# Mutating a nanobody against a Sphingobium YozE SAM-like domain

The target is a YozE SAM-like domain-containing protein from Sphingobium.

Target sequence: MDTNEQGEAFGAWLLKQAGRDDWIGTLAKKAKNDPKFQKSLTPDDLRKRLHDAGAEGDSFEALDDAEAEWLNA

Starting nanobody, numbered sequentially along the chain: EVQLVESGGGVVQPGGSLRLSCAASGFTFSISRMYWYRQAAGIERELIASISYDGRAHYVDSVKGRFTISRDNSENTMYLQMNSLRAEDTGLYYCTALAPELIGGGWQRVLYWGQGTLVTVSS

Computed backbone of the complex, before any changes:
Amino acid sequence: MDTNEQGEAFGAWLLKQAGRDDWIGTLAKKAKNDPKFQKSLTPDDLRKRLHDAGAEGDSFEALDDAEAEWLNA
Amino acid sequence: EVQLVESGGGVVQPGGSLRLSCAASGFTFSISRMYWYRQAAGIERELIASISYDGRAHYVDSVKGRFTISRDNSENTMYLQMNSLRAEDTGLYYCTALAPELIGGGWQRVLYWGQGTLVTVSS
Repeated sequence: MDTNEQGEAFGAWLLKQAGRDDWIGTLAKKAKNDPKFQKSLTPDDLRKRLHDAGAEGDSFEALDDAEAEWLNA
Repeated sequence: EVQLVESGGGVVQPGGSLRLSCAASGFTFSISRMYWYRQAAGIERELIASISYDGRAHYVDSVKGRFTISRDNSENTMYLQMNSLRAEDTGLYYCTALAPELIGGGWQRVLYWGQGTLVTVSS
């Protein structure tokens, strides 16, 4: 899915979540600090990047929950 | 037909406890991520807890240490044990599922919502 009900791409939405005081906010802060992060990324795009980078399970947990929040937005 | 049916809400005094249940059907519960959201009057719904298919849990700071999310995959049921309740915990509590579905020959994740159960914390 390329956008949520509000028409926002996942990557763009995630960058707005860095102010959260939760596990999703931690992922958002990492995305904000990554110069290669693109606003057009889908959840599956980011999942592949995390897999290729050997990310820890907590990052995948946060991504899954961020996807749910993005779909709810 | 997907159904998520919350129960266990009610009126309780501050410091009290409640246990919410969410009975699920119509999707593969055992591989789905599950959530509790709450909505206080005049506020947007907020995510408060998540649980993976195998029981790994996450909580927002405001409920950490007081609330426990859990699941029983054999009963297709998720729970929220709420302890040390405060007035600010008052709200409508929703069960939500992020379920993998086969749509148009491809897998995608679909978000399902329950109707909510009301929790009122008042003296």

All structures and outcomes here are computed rather than measured, so real binding may differ.

## 1. R109→D

Mutating R109 in the nanobody's CDR3 to aspartate gives a far poorer predicted binder. The arginine forms salt bridges with target D64 and E67 and packs against E67, although it also sits near the positive target R47. With aspartate, the model cannot place the nanobody reliably. An acid might suit R47, but facing the target's acids with another negative charge probably costs much more. The starting design remains the current lead.

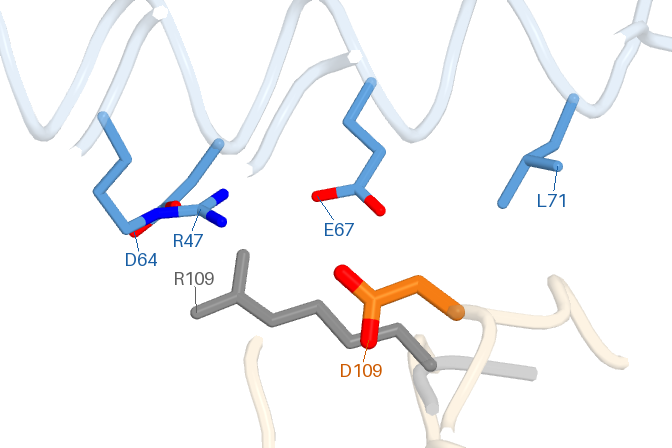
R109→D, overlaid on the earlier pose near target R47, D64 and E67, with the old side chain gray, the new one orange and target residues blue. The close-ups each come from a single predicted structure, whose polar contacts are dashed; a bond that most other predictions lack is treated as absent in the text.

## 2. R33→G

With R33→G in CDR1, computed binding drops sharply. R33 pairs its charge with target E61 and D65 and rests against D64, all in a helical part of the target. Glycine has no side chain to do any of this, and no dependable binding mode emerges. Lost charge pairing is the likely cause, perhaps along with a more flexible loop.

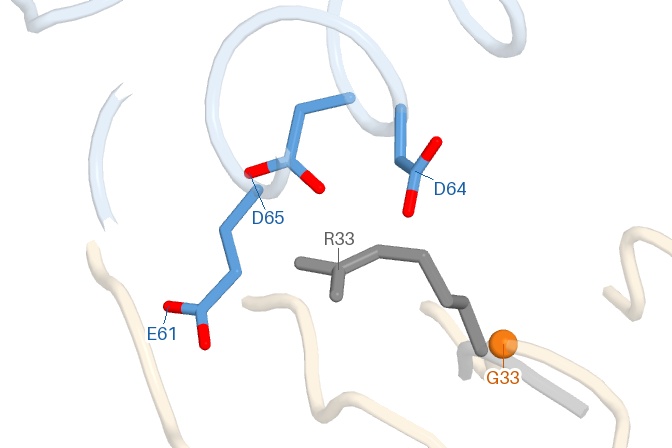
R33→G beside target E61, D64 and D65.

## 3. S50→Y

The CDR2 mutation S50→Y makes the nanobody much less likely to bind, by the model. The small serine hydrogen bonds to target D65, while the tyrosine candidate has no trustworthy pose. Tyrosine also has a hydroxyl, but carries it at the far end of a large ring, which probably cannot fit where serine does.

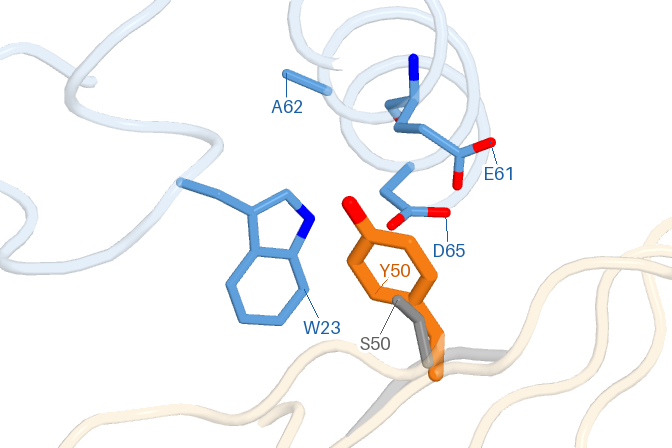
S50→Y on the earlier pose, with target W23, E61, A62 and D65.

## 4. R33→K and R109→Y

Combining R33→K with R109→Y comes out behind in the prediction. In the current lead, these arginines reach target E61, D64, D65 and E67 between them. Lysine keeps the positive charge in CDR1, whereas tyrosine removes it from CDR3. That makes R109→Y the more natural suspect, but the mutations arrive together and the new pose is too uncertain to interpret.

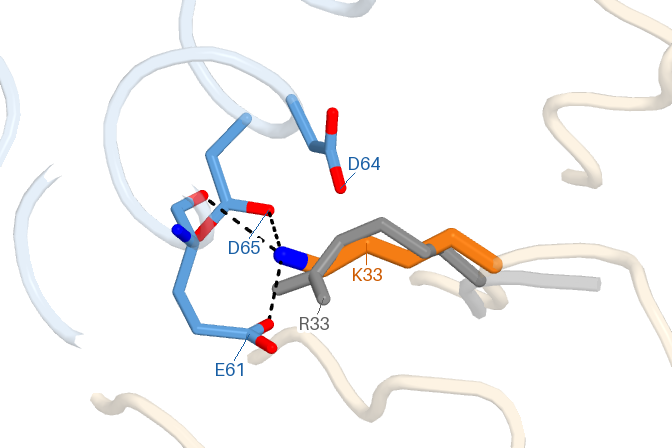
R33→K next to target E61, D64 and D65.

## 5. Y35→K and S50→I

The modelled interaction gets much weaker with Y35→K in CDR1 plus S50→I. Both original residues hydrogen bond to target D65, and the Y35 ring also lies against target D65 and A68. The candidate finds no convincing placement. Lysine could in principle pair with D65, but it lacks the ring's flat surface, and the isoleucine side chain cannot hydrogen bond. Adding positive charge near this acidic surface does not seem to be enough.

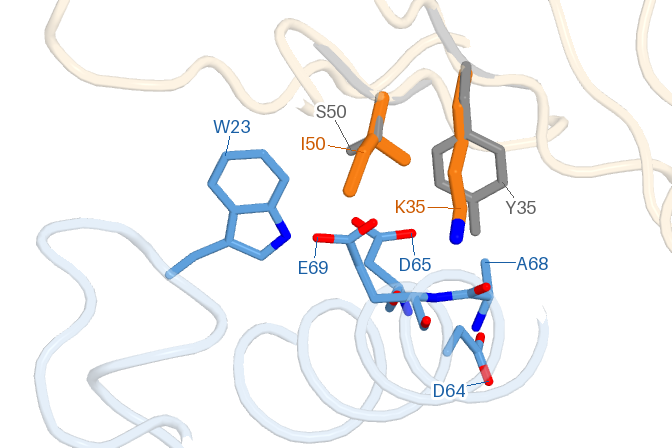
Y35→K and S50→I on the earlier pose, among target W23, D65, A68 and E69.

## 6. R33→G and Y35→W

Pairing R33→G with Y35→W yields a poorer predicted binder than the current lead. It removes the arginine that bridges to target E61 and D65, along with the tyrosine hydroxyl that bonds to D65. The setback is smaller than with R33→G alone, so tryptophan may compensate somewhat, but there is no reliable pose to show how.

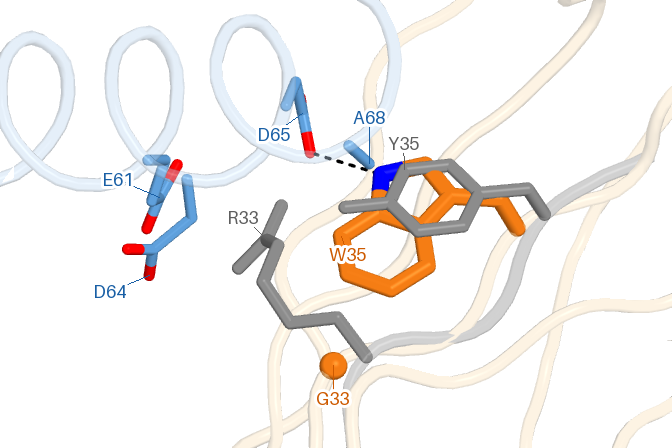
Y35→W and R33→G with target E61, D64, D65 and A68.

## 7. S50→T and L111→Y

S50→T together with L111→Y in CDR3 falls far behind in the prediction. In the current lead, S50 bonds to target D65 and L111 nestles against target A68, L71 and N72. Threonine keeps a hydroxyl but adds a methyl group, and tyrosine is longer and more polar than leucine. Either could crowd the interface, and the model settles on no arrangement that would tell us which.

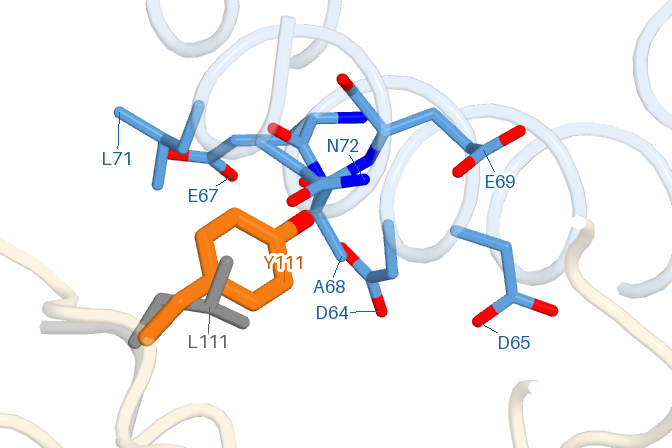
L111→Y on the earlier pose, with target residues including A68, L71 and N72.

## 8. R33→K and Y35→H

With R33→K and Y35→H, computed binding stays about level. K33 keeps the salt bridges to target E61 and D65 and the packing on D64, and adds a hydrogen bond to the E61 backbone. H35 still bonds to D65 but loses the tyrosine's packing. Elsewhere, nanobody V60 now meets target W23, and nanobody L98 meets target E67.

This pair is probably tolerated because it preserves a cation at 33 and a hydrogen bonding group at 35. It offers no clear gain, so the starting design stays the current lead.

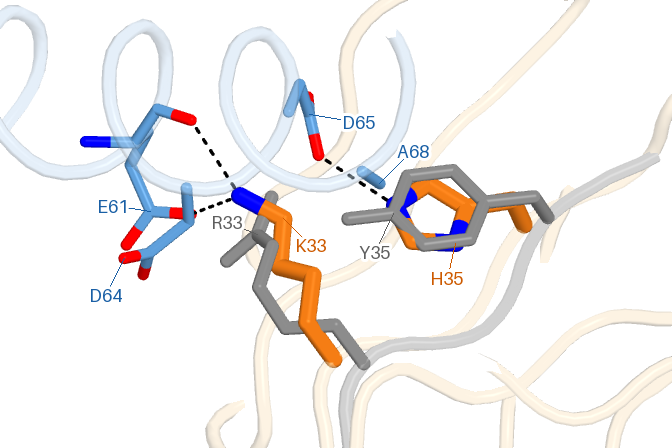
R33→K and Y35→H facing target E61, D64, D65 and A68.

## 9. Y35→E and R109→L

The candidate carrying Y35→E and R109→L is far less likely to bind, according to the model. Glutamate puts a negative charge where tyrosine bonds to target D65, and leucine cannot replace the arginine's salt bridges to target D64 and E67. The new contacts cannot be read with confidence, but both mutations plausibly worsen the charge match.

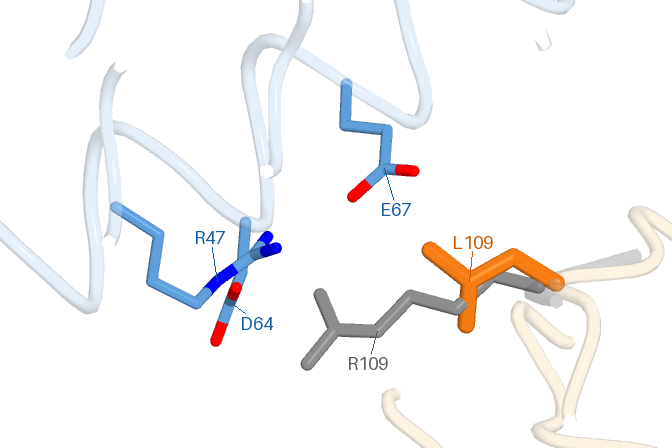
R109→L on the earlier pose, near target R47, D64 and E67.

## 10. I103→V

I103→V in CDR3 leaves the prediction essentially unchanged. Neither residue makes a lasting contact with the target, so trimming a carbon here probably matters little to the interface. The mutation is not kept.

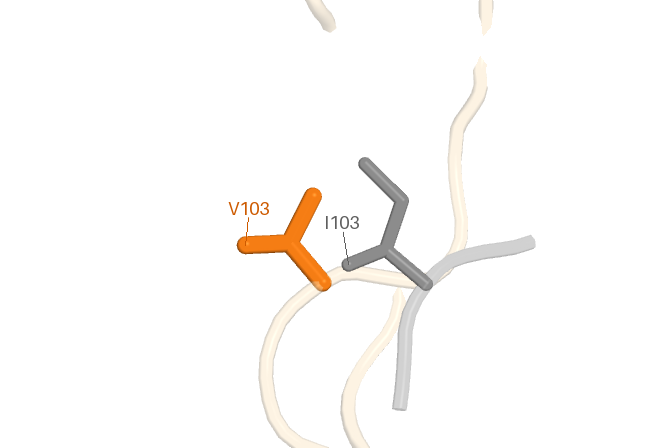
I103→V, with no target residue close enough to draw.

## 11. Y53→S

Y53→S in CDR2 produces a better predicted binder and becomes the current lead. Neither tyrosine nor serine touches the target consistently, but nanobody R33 gains a salt bridge to target D64. Removing the bulky ring may let that arginine settle differently against the target's acids, though this indirect link is only an inference.

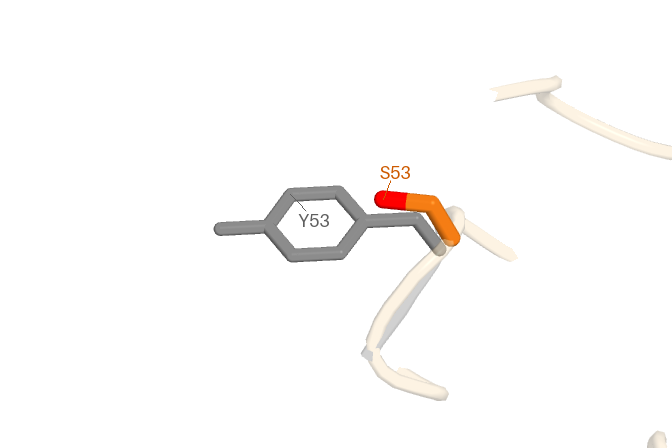
Y53→S, with no target residue within drawing range.

## 12. H58→S

Adding H58→S in CDR2 to the new lead sends computed binding down. At this stage the histidine lies against target W23 and E61, while serine reaches only W23. The ring seems to span a gap that the shorter side chain cannot, so H58 stays.

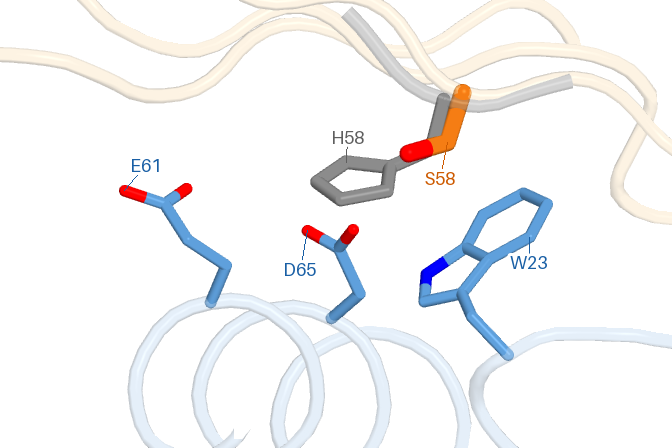
H58→S beside target W23, E61 and D65.

## 13. H58→I and L111→H

H58→I with L111→H weakens the modelled interaction greatly. Isoleucine replaces the flat, polar ring next to target W23 and E61 with a branched hydrocarbon. Histidine does roughly the reverse where leucine meets target A68, L71 and N72. Either swap could spoil the local fit, but the predicted placement is too doubtful to separate them.

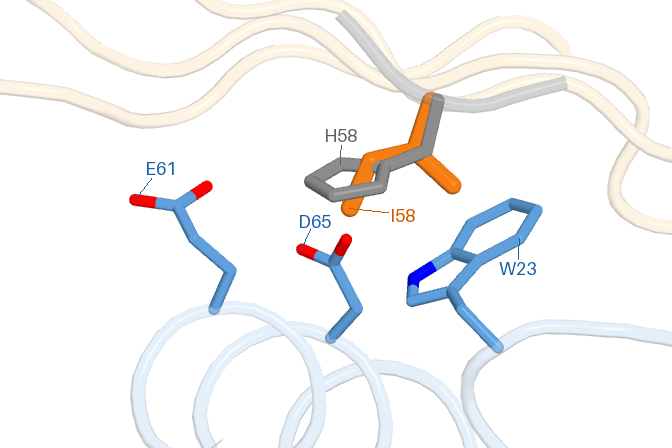
H58→I on the earlier pose, with target W23, E61 and D65.

## 14. L111→Y

Tested as a single mutation, L111→Y lands far behind the current lead in the prediction. Tyrosine still touches target A68 and N72 but loses the leucine's contact with target L71. Nanobody D61 also ends up against target D21, bringing like charges together, while nanobody W113 gains a hydrogen bond to target N72.

The larger ring probably shifts the nanobody and sacrifices a good hydrophobic fit. This mutation could therefore account for candidate 7, although S50→T is not cleared.

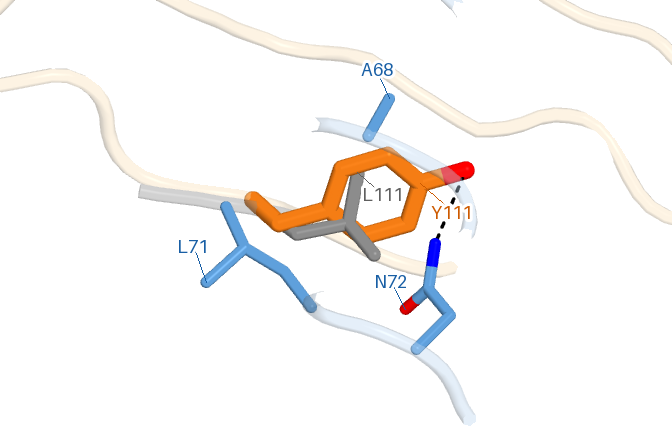
L111→Y against target A68, L71 and N72.

## 15. P100→L and Q108→R

Computed binding goes up with the CDR3 mutations P100→L and Q108→R, and both join Y53→S in the current lead. Neither position holds a steady target contact before or after, but other nanobody residues adjust. R109 gains a salt bridge to target D44, Y35 bonds to the backbone of target D64, and R33 packs against target E61. In exchange, R33 loses its bridge to target D64, L47 leaves target W23, and H58 leaves target E61.

Removing proline may let the loop reshape, and the extra positive charge may suit the acidic target. Neither mutation can be credited alone.

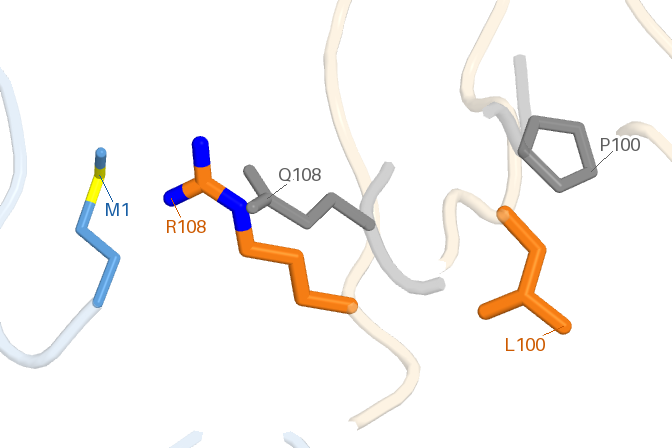
Q108→R and P100→L, with target M1.

## 16. W107→Y and R109→H

W107→Y plus R109→H, both in CDR3, makes binding less likely in the model. W107 only grazes target D44, and tyrosine there has no persistent contact. H109 packs against target E67 and hydrogen bonds to it, but the arginine's salt bridges to target D44 and E67 are gone. Nanobody Y35 also loses its bond to the target D64 backbone.

Added packing by nanobody L47 on target W23 and L98 on target A68 does not make up the difference. The shorter, mostly neutral histidine is the likelier cause, and the pair is dropped.

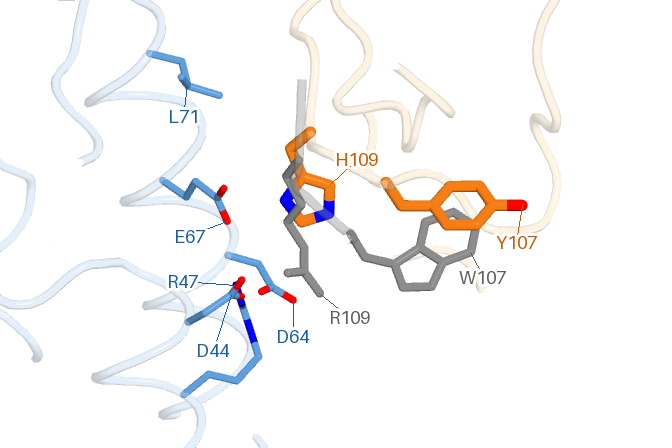
R109→H and W107→Y near target D44, R47, D64 and E67.

## 17. Y59→I and W107→Y

Y59→I in CDR2 combined with W107→Y comes out ahead in the prediction, and both are kept. Position 59 has no stable target contact with either side chain, and position 107 gives up only its faint touch on target D44, so the contacts do not explain the gain. The result does add to the suspicion that R109→H hurts candidate 16.

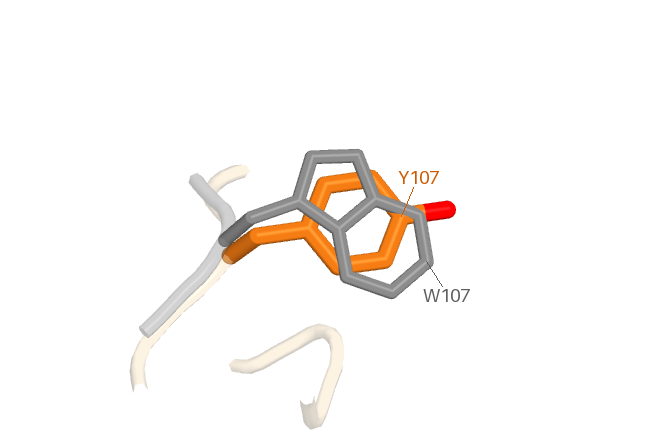
W107→Y, with no target residue near enough to show.

## What the predictions favor for this target

The best design overall is candidate 17, which carries Y53→S, Y59→I, P100→L, W107→Y and Q108→R. It is a far better predicted binder than the starting nanobody, and its interface is modelled with confidence.

Final sequence: EVQLVESGGGVVQPGGSLRLSCAASGFTFSISRMYWYRQAAGIERELIASISSDGRAHIVDSVKGRFTISRDNSENTMYLQMNSLRAEDTGLYYCTALALELIGGGYRRVLYWGQGTLVTVSS

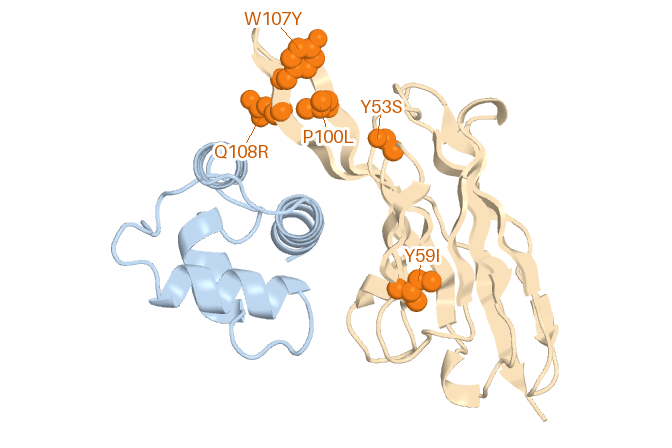
The whole final complex, with the target pale blue, the nanobody pale orange and side chains that differ from the start as orange spheres.

The target presents a largely helical, acidic surface, and the predictions favor long, positive side chains at nanobody positions 33 and 109. In the best design, R33 bridges to target E61 and D65, while R109 bridges to target D44 and lies against R47 and E67. Lysine is tolerated at 33, at least alongside H35, but every candidate that replaces R109 falls behind.

Target D65 also takes hydrogen bonds from a ring at nanobody position 35 and a small serine at 50. Leucine is favored at 111, against target A68, L71 and N72, and histidine at 58, against target W23. Several unmutated nanobody residues complete the interface, so their preferences are untested: Y37 and L47 meet target E69, R45 and W113 meet target N72, R56 pairs with target E61, and L98 rests on target D64.

The predictions argue against removing the charge at 33 or 109, placing acids opposite the target's acids, enlarging 50 or 111, or shrinking 58. They favor keeping this core intact and varying loop positions with little or no direct target contact, which is where every retained mutation lies.